Scientist: The target is the Gll3429 protein from the Terrabacteria group: MEVSKIDAGRDETCEHTGLHPEAVARAAARVGALAHINELAQLFAAFGDPTRLRILTALRSGDLCVCDLTAVLGMTASAVSHQLRLLRNLRLVRSRKVGRVVYYHLDDEHVLNLLAQGEAHIRHD

The starting nanobody, numbered sequentially rather than by an antibody scheme, is: QVQLVETGGGLVQAGGSLRLSCAASGSTISRYTMGWFRQAPGKEREFVATISSSGGYIYYADSVKGRFTISRDNGKNMVYLQMHSLKPEDTAIYYCAARDAVPYPGPQFYDYWGQGTQVTVSS

Predicted structure:
């Protein structure tokens, strides 16, 4: 039986000589510092959908109600409302009532930054 | 909830400069997008400039680009409009405004407004 396999059994991590243990320790510390990893994953998954991206993009032009979004996107009111609930739960959009109309807008500047950085990355800016 | 008061307006000759200030009270402006709008007699209120809460997104009306600069100091709860190369066409009441959302050039979605300060540019 080779003794090298015993080295892997000494702790919960895979340790190697020199360079690998230090790199792994630094990486593990960074991963462990992600206190909200599931929320972060849900946030990025929301951006992984063309329909939600079209809604977020439309809202960069200003506040829009459900009817405005149906006209812009060619979707039903129920489909738009469903997407807006998902986006609101992730704090990507907020709503406000002006008179009898409920308008939606991007939640804050961070949402603008995420959209802009994604666009810049795709264009290699 | 936030109250806005503009100062720094006045009479200036064409080609001159003015700096408008907007003092906020009642609430910090650090969460708000801030904007400057203006209204000439007989005209609708028009967009001049807007600045996001962090200052990272700034937009100007085409008619003022290169001549006006919007800025903010969240620590002092202040917004500024530095105006250079003023023209008679810039004559208007200038309004400071705030909204709790990303920048937008339309006045209809700004919730809080100052009383305005008069800027008069003589030829």
């Amino acid at each position: 039986m080779e003794v090298s396999k015993i080295d892997a059994g000494r702790d919960e991590t895979c340790e190697h000589t020199g360079l690998h243990p230090e790199a792994v320790a630094r990486a593990a510390a960074r991963v462990g510092a992600l206190a909200h990893i599931n929320e972060l994953a849900q946030l990025f998954a929301a951006f992984g959908d063309p329909t939600r991206l079209r809604i977020l993009t439309a809202l960069r032009s200003g506040d829009l109600c459900v009817c405005d979004l149906t006209a812009v996107l060619g979707m039903t009111a129920s489909a738009v409302s469903h997407q807006l609930r998902l986006l609101r739960n992730l704090r990507l959009v907020r709503s406000r009532k002006v008179g009898r109309v409920v308008y939606y807008h991007l939640d804050d500047e961070h949402v603008l930054n995420l959209l802009a950085q994604g666009e810049a990355h795709i264009r290699h800016d | 909830q936030v109250q806005l008061v503009e100062t720094g307006g006045g009479l200036v000759q064409a080609g001159g400069s003015l700096r408008l200030s907007c003092a906020a009270s009642g609430s910090t402006i650090s969460r708000y997008t801030m904007g400057w709008f203006r209204q000439a007699p007989g005209k609708e209120r028009e967009f001049v400039a807007t600045i996001s809460s962090s200052g990272g997104y700034i937009y100007y009306a085409d008619s003022v680009k290169g001549r006006f600069t919007i800025s903010r100091d969240n620590g002092k709860n202040m917004v500024y409009l530095q105006m250079h190369s003023l023209k008679p066409e810039d004559t208007a009441i200038y309004y400071c405004a705030a909204r709790d959302a990303v920048p937008y050039p339309g006045p209809q979605f700004y919730d809080y407004w100052g009383q305005g300060t008069q800027v008069t540019v003589s030829s």

Colleague: All the structures and binding outcomes here are computer predictions, not measurements.

Scientist: Is the predicted effect of D100G+V102L on affinity positive, negative, or null?

Colleague: Negative, so the starting design remains the template, the best design so far. The substitutions remove a charge and enlarge a hydrophobic side chain in the binder's CDR3 loop. Neither design docks convincingly, so contacts offer no explanation.

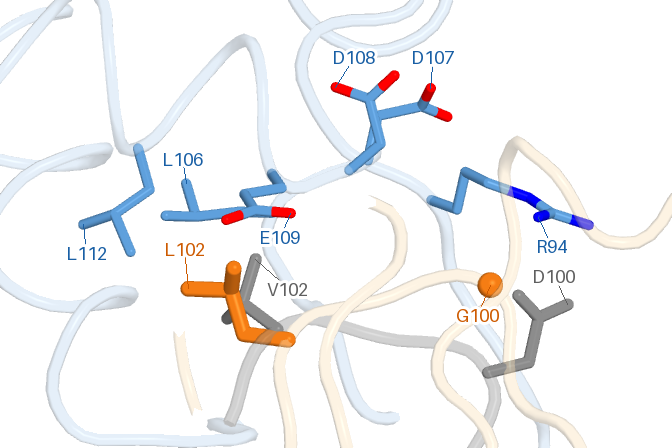
D100G+V102L near target Arg94, Leu106 and Leu112, with old side chains gray, new ones orange and target residues blue. Only one of the repeated predictions is pictured each time, with dashes for its possible hydrogen bonds; a bond that most other predictions lack is treated as absent in the text.

Scientist: S52H+Y57N, in CDR2: keep or toss?

Colleague: Toss; predicted binding worsens. Binder position 52 gains bulk while 57 loses its aromatic ring, but without a reliable pose the cause is unclear.

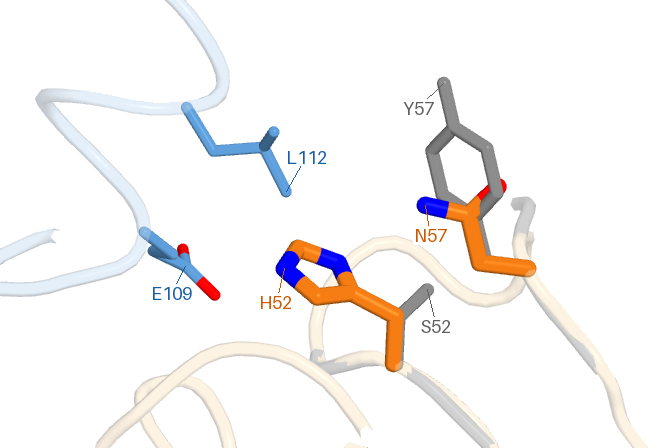
S52H+Y57N near target Glu109 and Leu112, with the old binder laid onto the new pose.

Scientist: Is the A101S variant a poorer binder than the template?

Colleague: No, it is predicted to bind better, and becomes the template. A credible pose now appears, with CDR3's Ser101 resting against target His105 and hydrogen-bonding to it and to the Leu106 backbone. The added hydroxyl may help seat the loop on this target strand.

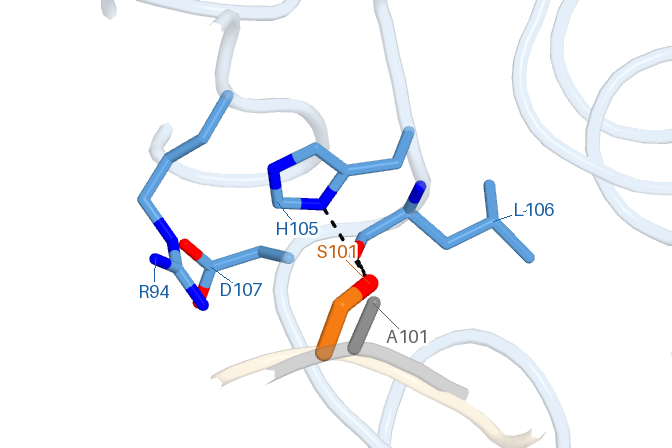
A101S beside target His105 and Leu106.

Scientist: Does S54A+D100S leave binding unchanged?

Colleague: No, modelled binding goes down. In the template, binder Ser54 hydrogen-bonds to target Glu109 through its side chain and backbone, while binder Asp100 makes a salt bridge and a backbone hydrogen bond to target Arg94. The variant's placement is uncertain; losing either the hydroxyl or the charge could be responsible.

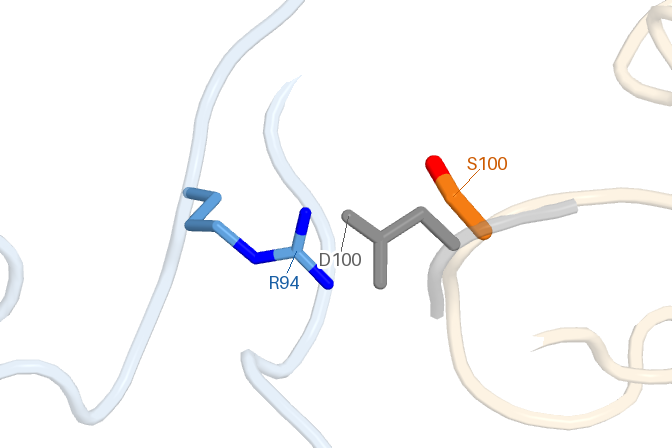
D100S beside target Arg94.

Scientist: Which way does Y57N+R99K move predicted affinity, if at all?

Colleague: Sharply down. Binder Tyr57 lies against Glu109 and Leu112 on a target helix and hydrogen-bonds to its Asn113, while binder Arg99 pairs with target Asp63. The variant has no dependable pose. Lysine keeps the charge, whereas asparagine cannot cover what a ring does, but this step doesn't separate their effects.

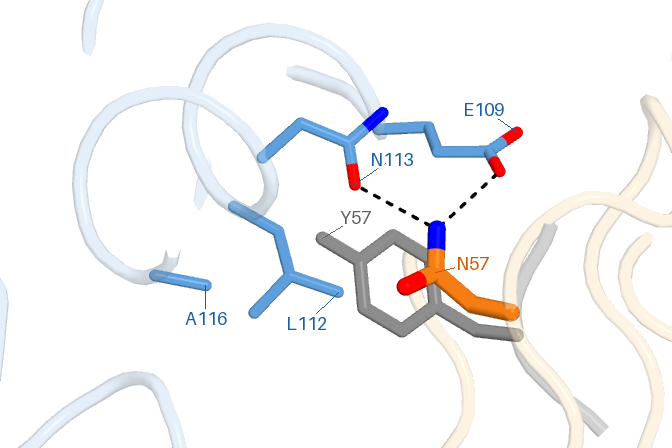
Y57N near target Glu109, Leu112 and Asn113.

Scientist: Y104R: keep or toss, binding-wise?

Colleague: Either; predicted binding is about the same, and the template stays. In CDR3, Tyr104 leans on target Ser61 and Gly62. Arginine still touches Gly62, hydrogen-bonds to the target backbone at Leu59 and Arg60, and forms a salt bridge with Asp63. However, binder Phe109 loses contact with target Tyr103, which may offset those gains.

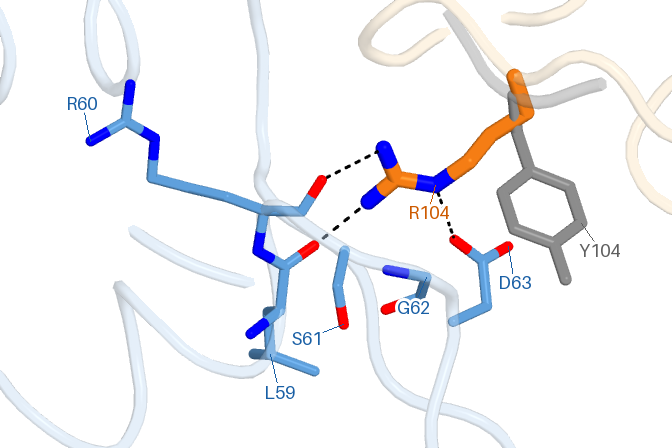
Y104R beside the target stretch from Leu59 to Asp63.

Scientist: Is Y57D+S101R expected to give a poorer binder?

Colleague: Yes, far poorer, with no trustworthy pose. Aspartate replaces the binder's helix-covering ring with a negative charge near target Glu109, and arginine may be too large for serine's place by target His105 and Leu106. Either could hurt.

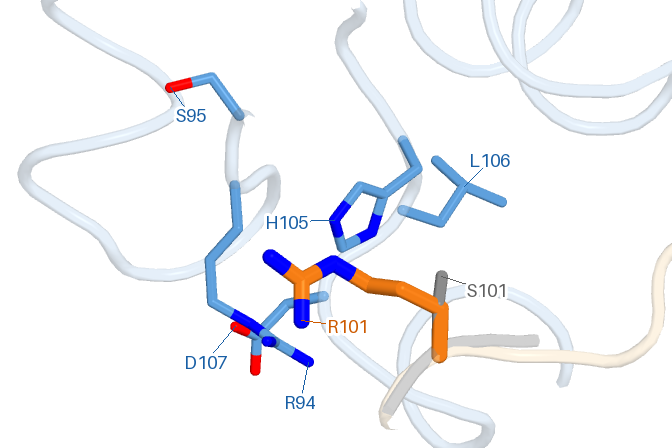
S101R near target Arg94, His105 and Leu106, with the variant laid onto the earlier design's pose.

Scientist: Does Y104T leave binding where it is?

Colleague: No, predicted binding rises greatly, and Y104T joins A101S in the template. Where tyrosine lies against target Ser61 and Gly62, threonine hydrogen-bonds to both the backbone and side chain of Asp63. Binder Gln108 now touches target Val98, and the binder's Phe109 backbone bonds to target Arg96, although binder Arg99 also nears that like charge. A short polar residue may let CDR3 settle more snugly than tyrosine or arginine does.

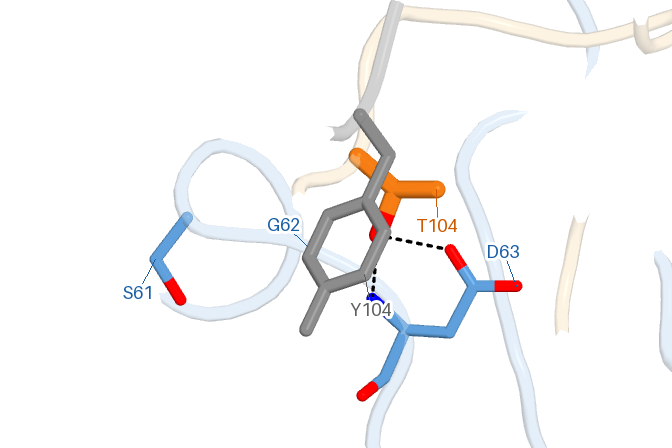
Y104T beside target Ser61, Gly62 and Asp63.

Scientist: Is the computed effect of Y57R positive, negative, or null?

Colleague: Strongly negative. Arginine keeps tyrosine's contacts with target Leu112 and Asn113 and forms a salt bridge with Glu109, but no longer packs against Glu109 or Asn113. Binder Thr104 also loses its bonds to target Asp63. Charge pairing apparently cannot replace the ring's fit.

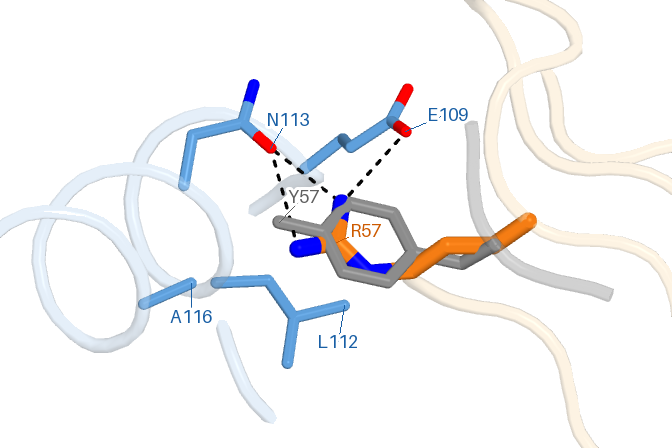
Y57R near target Glu109, Leu112 and Asn113.

Scientist: Keep or toss V102T?

Colleague: Either; modelled binding is essentially unaffected, so valine stays. Binder Val102 nestles against target Leu106, Asp108 and Leu112. Threonine, similar in shape but polar, loses only the Leu106 contact, which seems tolerable.

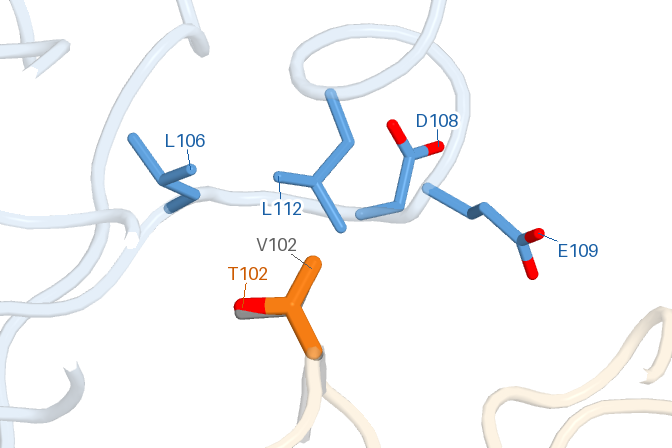
V102T among target Leu106, Asp108 and Leu112.

Scientist: Does S52Y+D111L bind more poorly than the template?

Colleague: Yes, much more poorly in the prediction, and it cannot be placed reliably. It removes both binder Ser52, which hydrogen-bonds to target Glu109, and CDR3's Asp111, which forms a salt bridge with target Arg96.

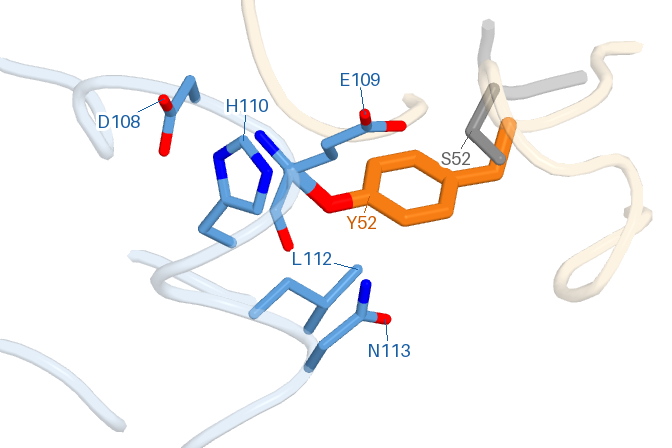
S52Y near target Asp108, Glu109 and His110.

Scientist: Does S52Y alone leave binding unchanged?

Colleague: No, predicted binding falls steeply, and the pose is again uncertain. This substitution is damaging even with binder Asp111 intact, probably because a bulky ring cannot fit where serine reaches target Glu109. The separate effect of D111L remains unknown.

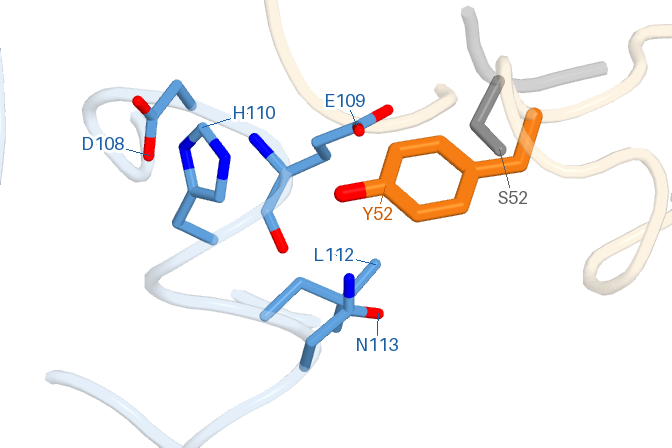
S52Y alone near target Glu109, Leu112 and Asn113.

Scientist: Is Y57L positive, negative, or neutral for affinity?

Colleague: The predicted effect is very negative, with no clear docking position. Leucine is hydrophobic but lacks tyrosine's flat face against the target helix and its hydrogen bond to Asn113 there. Greasiness alone seems insufficient.

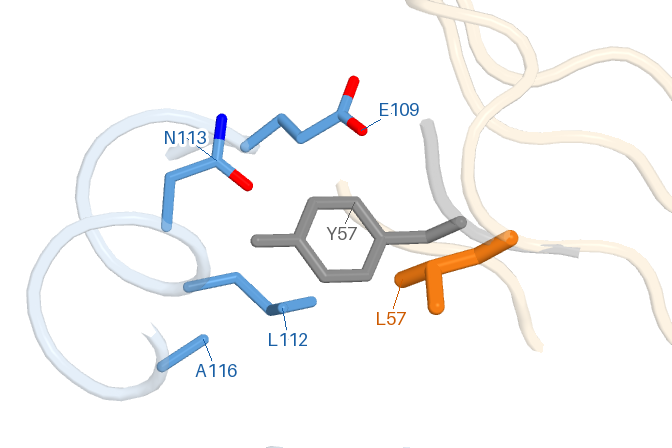
Y57L near target Glu109, Leu112 and Asn113.

Scientist: S53H+S101L: keep or toss?

Colleague: Toss; computed binding worsens. In CDR2, His53 touches target Glu109 and keeps a side-chain hydrogen bond to it, but loses serine's backbone bond. Binder Leu101 sits against target Arg96 and His105, giving up the hydrogen bonds to His105 and Leu106. The binder's Asp100 backbone also releases target Arg94. The lost polar contacts may outweigh the added packing.

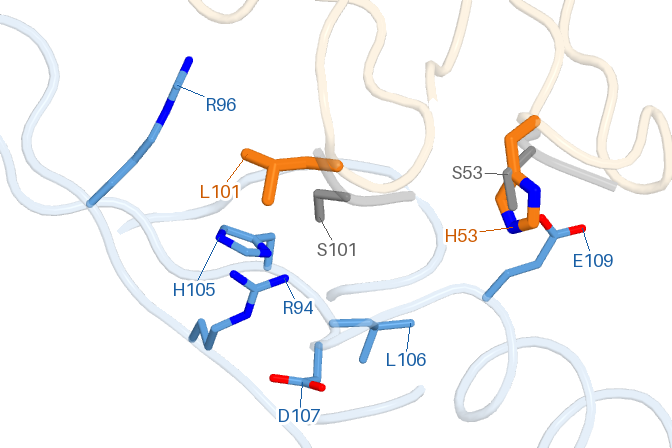
S53H+S101L near target Arg96, His105 and Glu109.

Scientist: Is the Y57V variant a poorer binder?

Colleague: Yes, it is predicted to be far poorer. Of tyrosine's target partners, valine reaches only Leu112. Binder Ser52 gains packing against target Glu109, but binder Ser53 and Thr104 lose backbone-mediated bonds to target Glu109 and Asp63, respectively. Valine looks too small to span this helix surface.

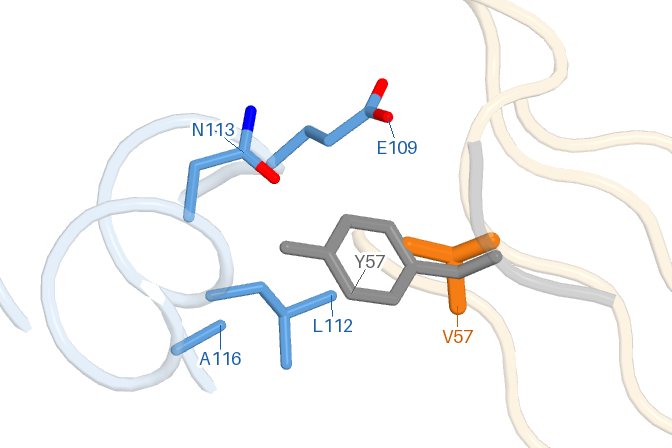
Y57V near target Glu109, Leu112 and Asn113.

Scientist: Is binding unchanged by S53H+F109Y?

Colleague: No, modelled binding drops a long way. Binder position 53 again loses its backbone bond to target Glu109. In CDR3, Phe109 contacts target Asp63, Val98 and Tyr103, with a backbone bond to Arg96; tyrosine retains only Asp63. Binder Thr104 loses its bonds to that aspartate, though binder Arg99 escapes the like charge of target Arg96. The extra hydroxyl may displace CDR3, but neither substitution is tested alone.

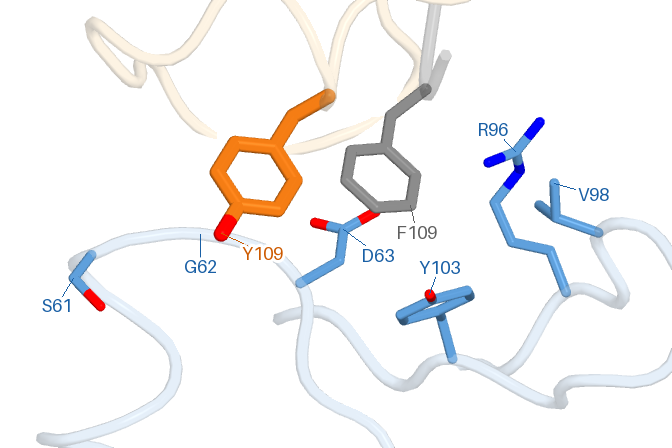
F109Y among target Asp63, Arg96, Val98 and Tyr103.

Scientist: Is the predicted effect of Y57W+V102P positive, negative, or null?

Colleague: Positive, and both enter the template. Binder Trp57 still covers target Glu109 and Leu112 and hydrogen-bonds to Asn113, while its packing shifts from Asn113 to Ala116. Binder Pro102 keeps valine's partners and adds target Asp107. The gain comes despite losing binder Ser53's backbone bond and Ser101's hydrogen bonds. A broader ring, a stiffer loop, or both could explain it.

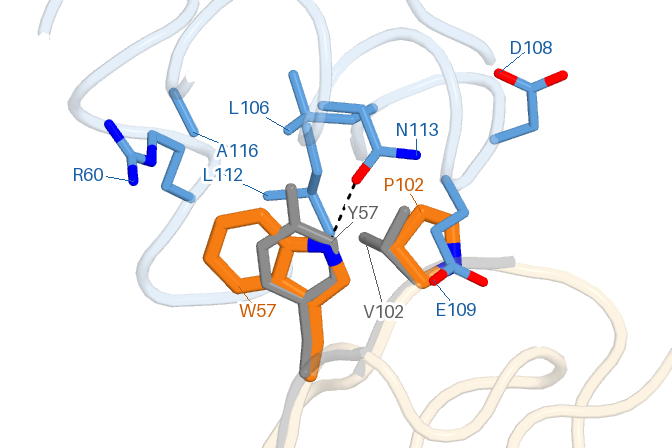
Y57W+V102P near target Leu106, Glu109, Leu112 and Ala116.

Scientist: P102H: keep or toss?

Colleague: Toss; predicted binding is much worse. Histidine hydrogen-bonds to the target backbone at Leu59 and Leu106 and touches His105 and Leu106, but abandons proline's contacts with Asp107, Asp108 and Leu112. Binder Ser101 regains its hydrogen bonds, while Thr104 loses its packing and its bond to the backbone of target Asp63. The larger side chain probably shifts the loop.

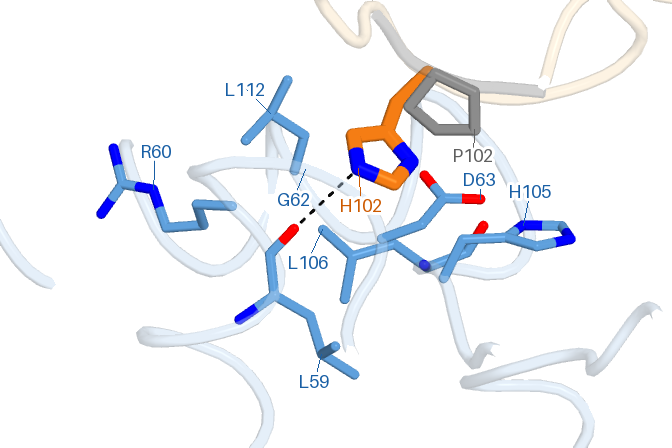
P102H near target Leu59, His105, Leu106 and Leu112.

Scientist: Which design comes out best overall?

Colleague: The one carrying Y57W+A101S+V102P+Y104T. It is predicted to bind far better than the start, with moderate confidence in its interface: QVQLVETGGGLVQAGGSLRLSCAASGSTISRYTMGWFRQAPGKEREFVATISSSGGWIYYADSVKGRFTISRDNGKNMVYLQMHSLKPEDTAIYYCAARDSPPTPGPQFYDYWGQGTQVTVSS

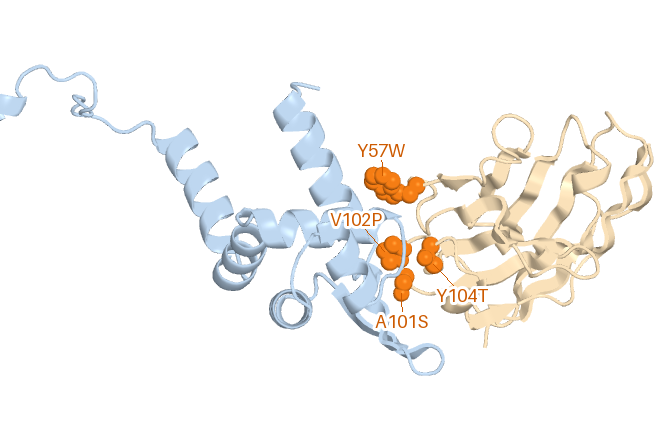
The whole final complex, with the target pale blue, the binder pale orange and the side chains of Y57W+A101S+V102P+Y104T as orange spheres.

Scientist: So what does this target want from a binder?

Colleague: In CDR2, the predictions favor serines at 52 to 54 hydrogen-bonding to target Glu109, and a large aromatic at 57 that covers the target helix and bonds to its Asn113.

In CDR3, they favor serine at 101 against target His105, a compact residue at 102 against target Asp108 and Leu112, and threonine at 104 bonding to target Asp63. Binder Phe109 lies against target Val98 and Tyr103, while binder Arg99, Asp100 and Asp111 engage target Asp63, Arg94 and Arg96, respectively, though no step isolates their contributions.

They disfavor leucine, valine or arginine at binder position 57, tyrosine at 52 and histidine at 102. A new salt bridge or hydrogen bond is no guarantee of improvement: several of the large predicted losses coincide with binder Thr104 loosening its hold on target Asp63, even when the substitution lies in another loop.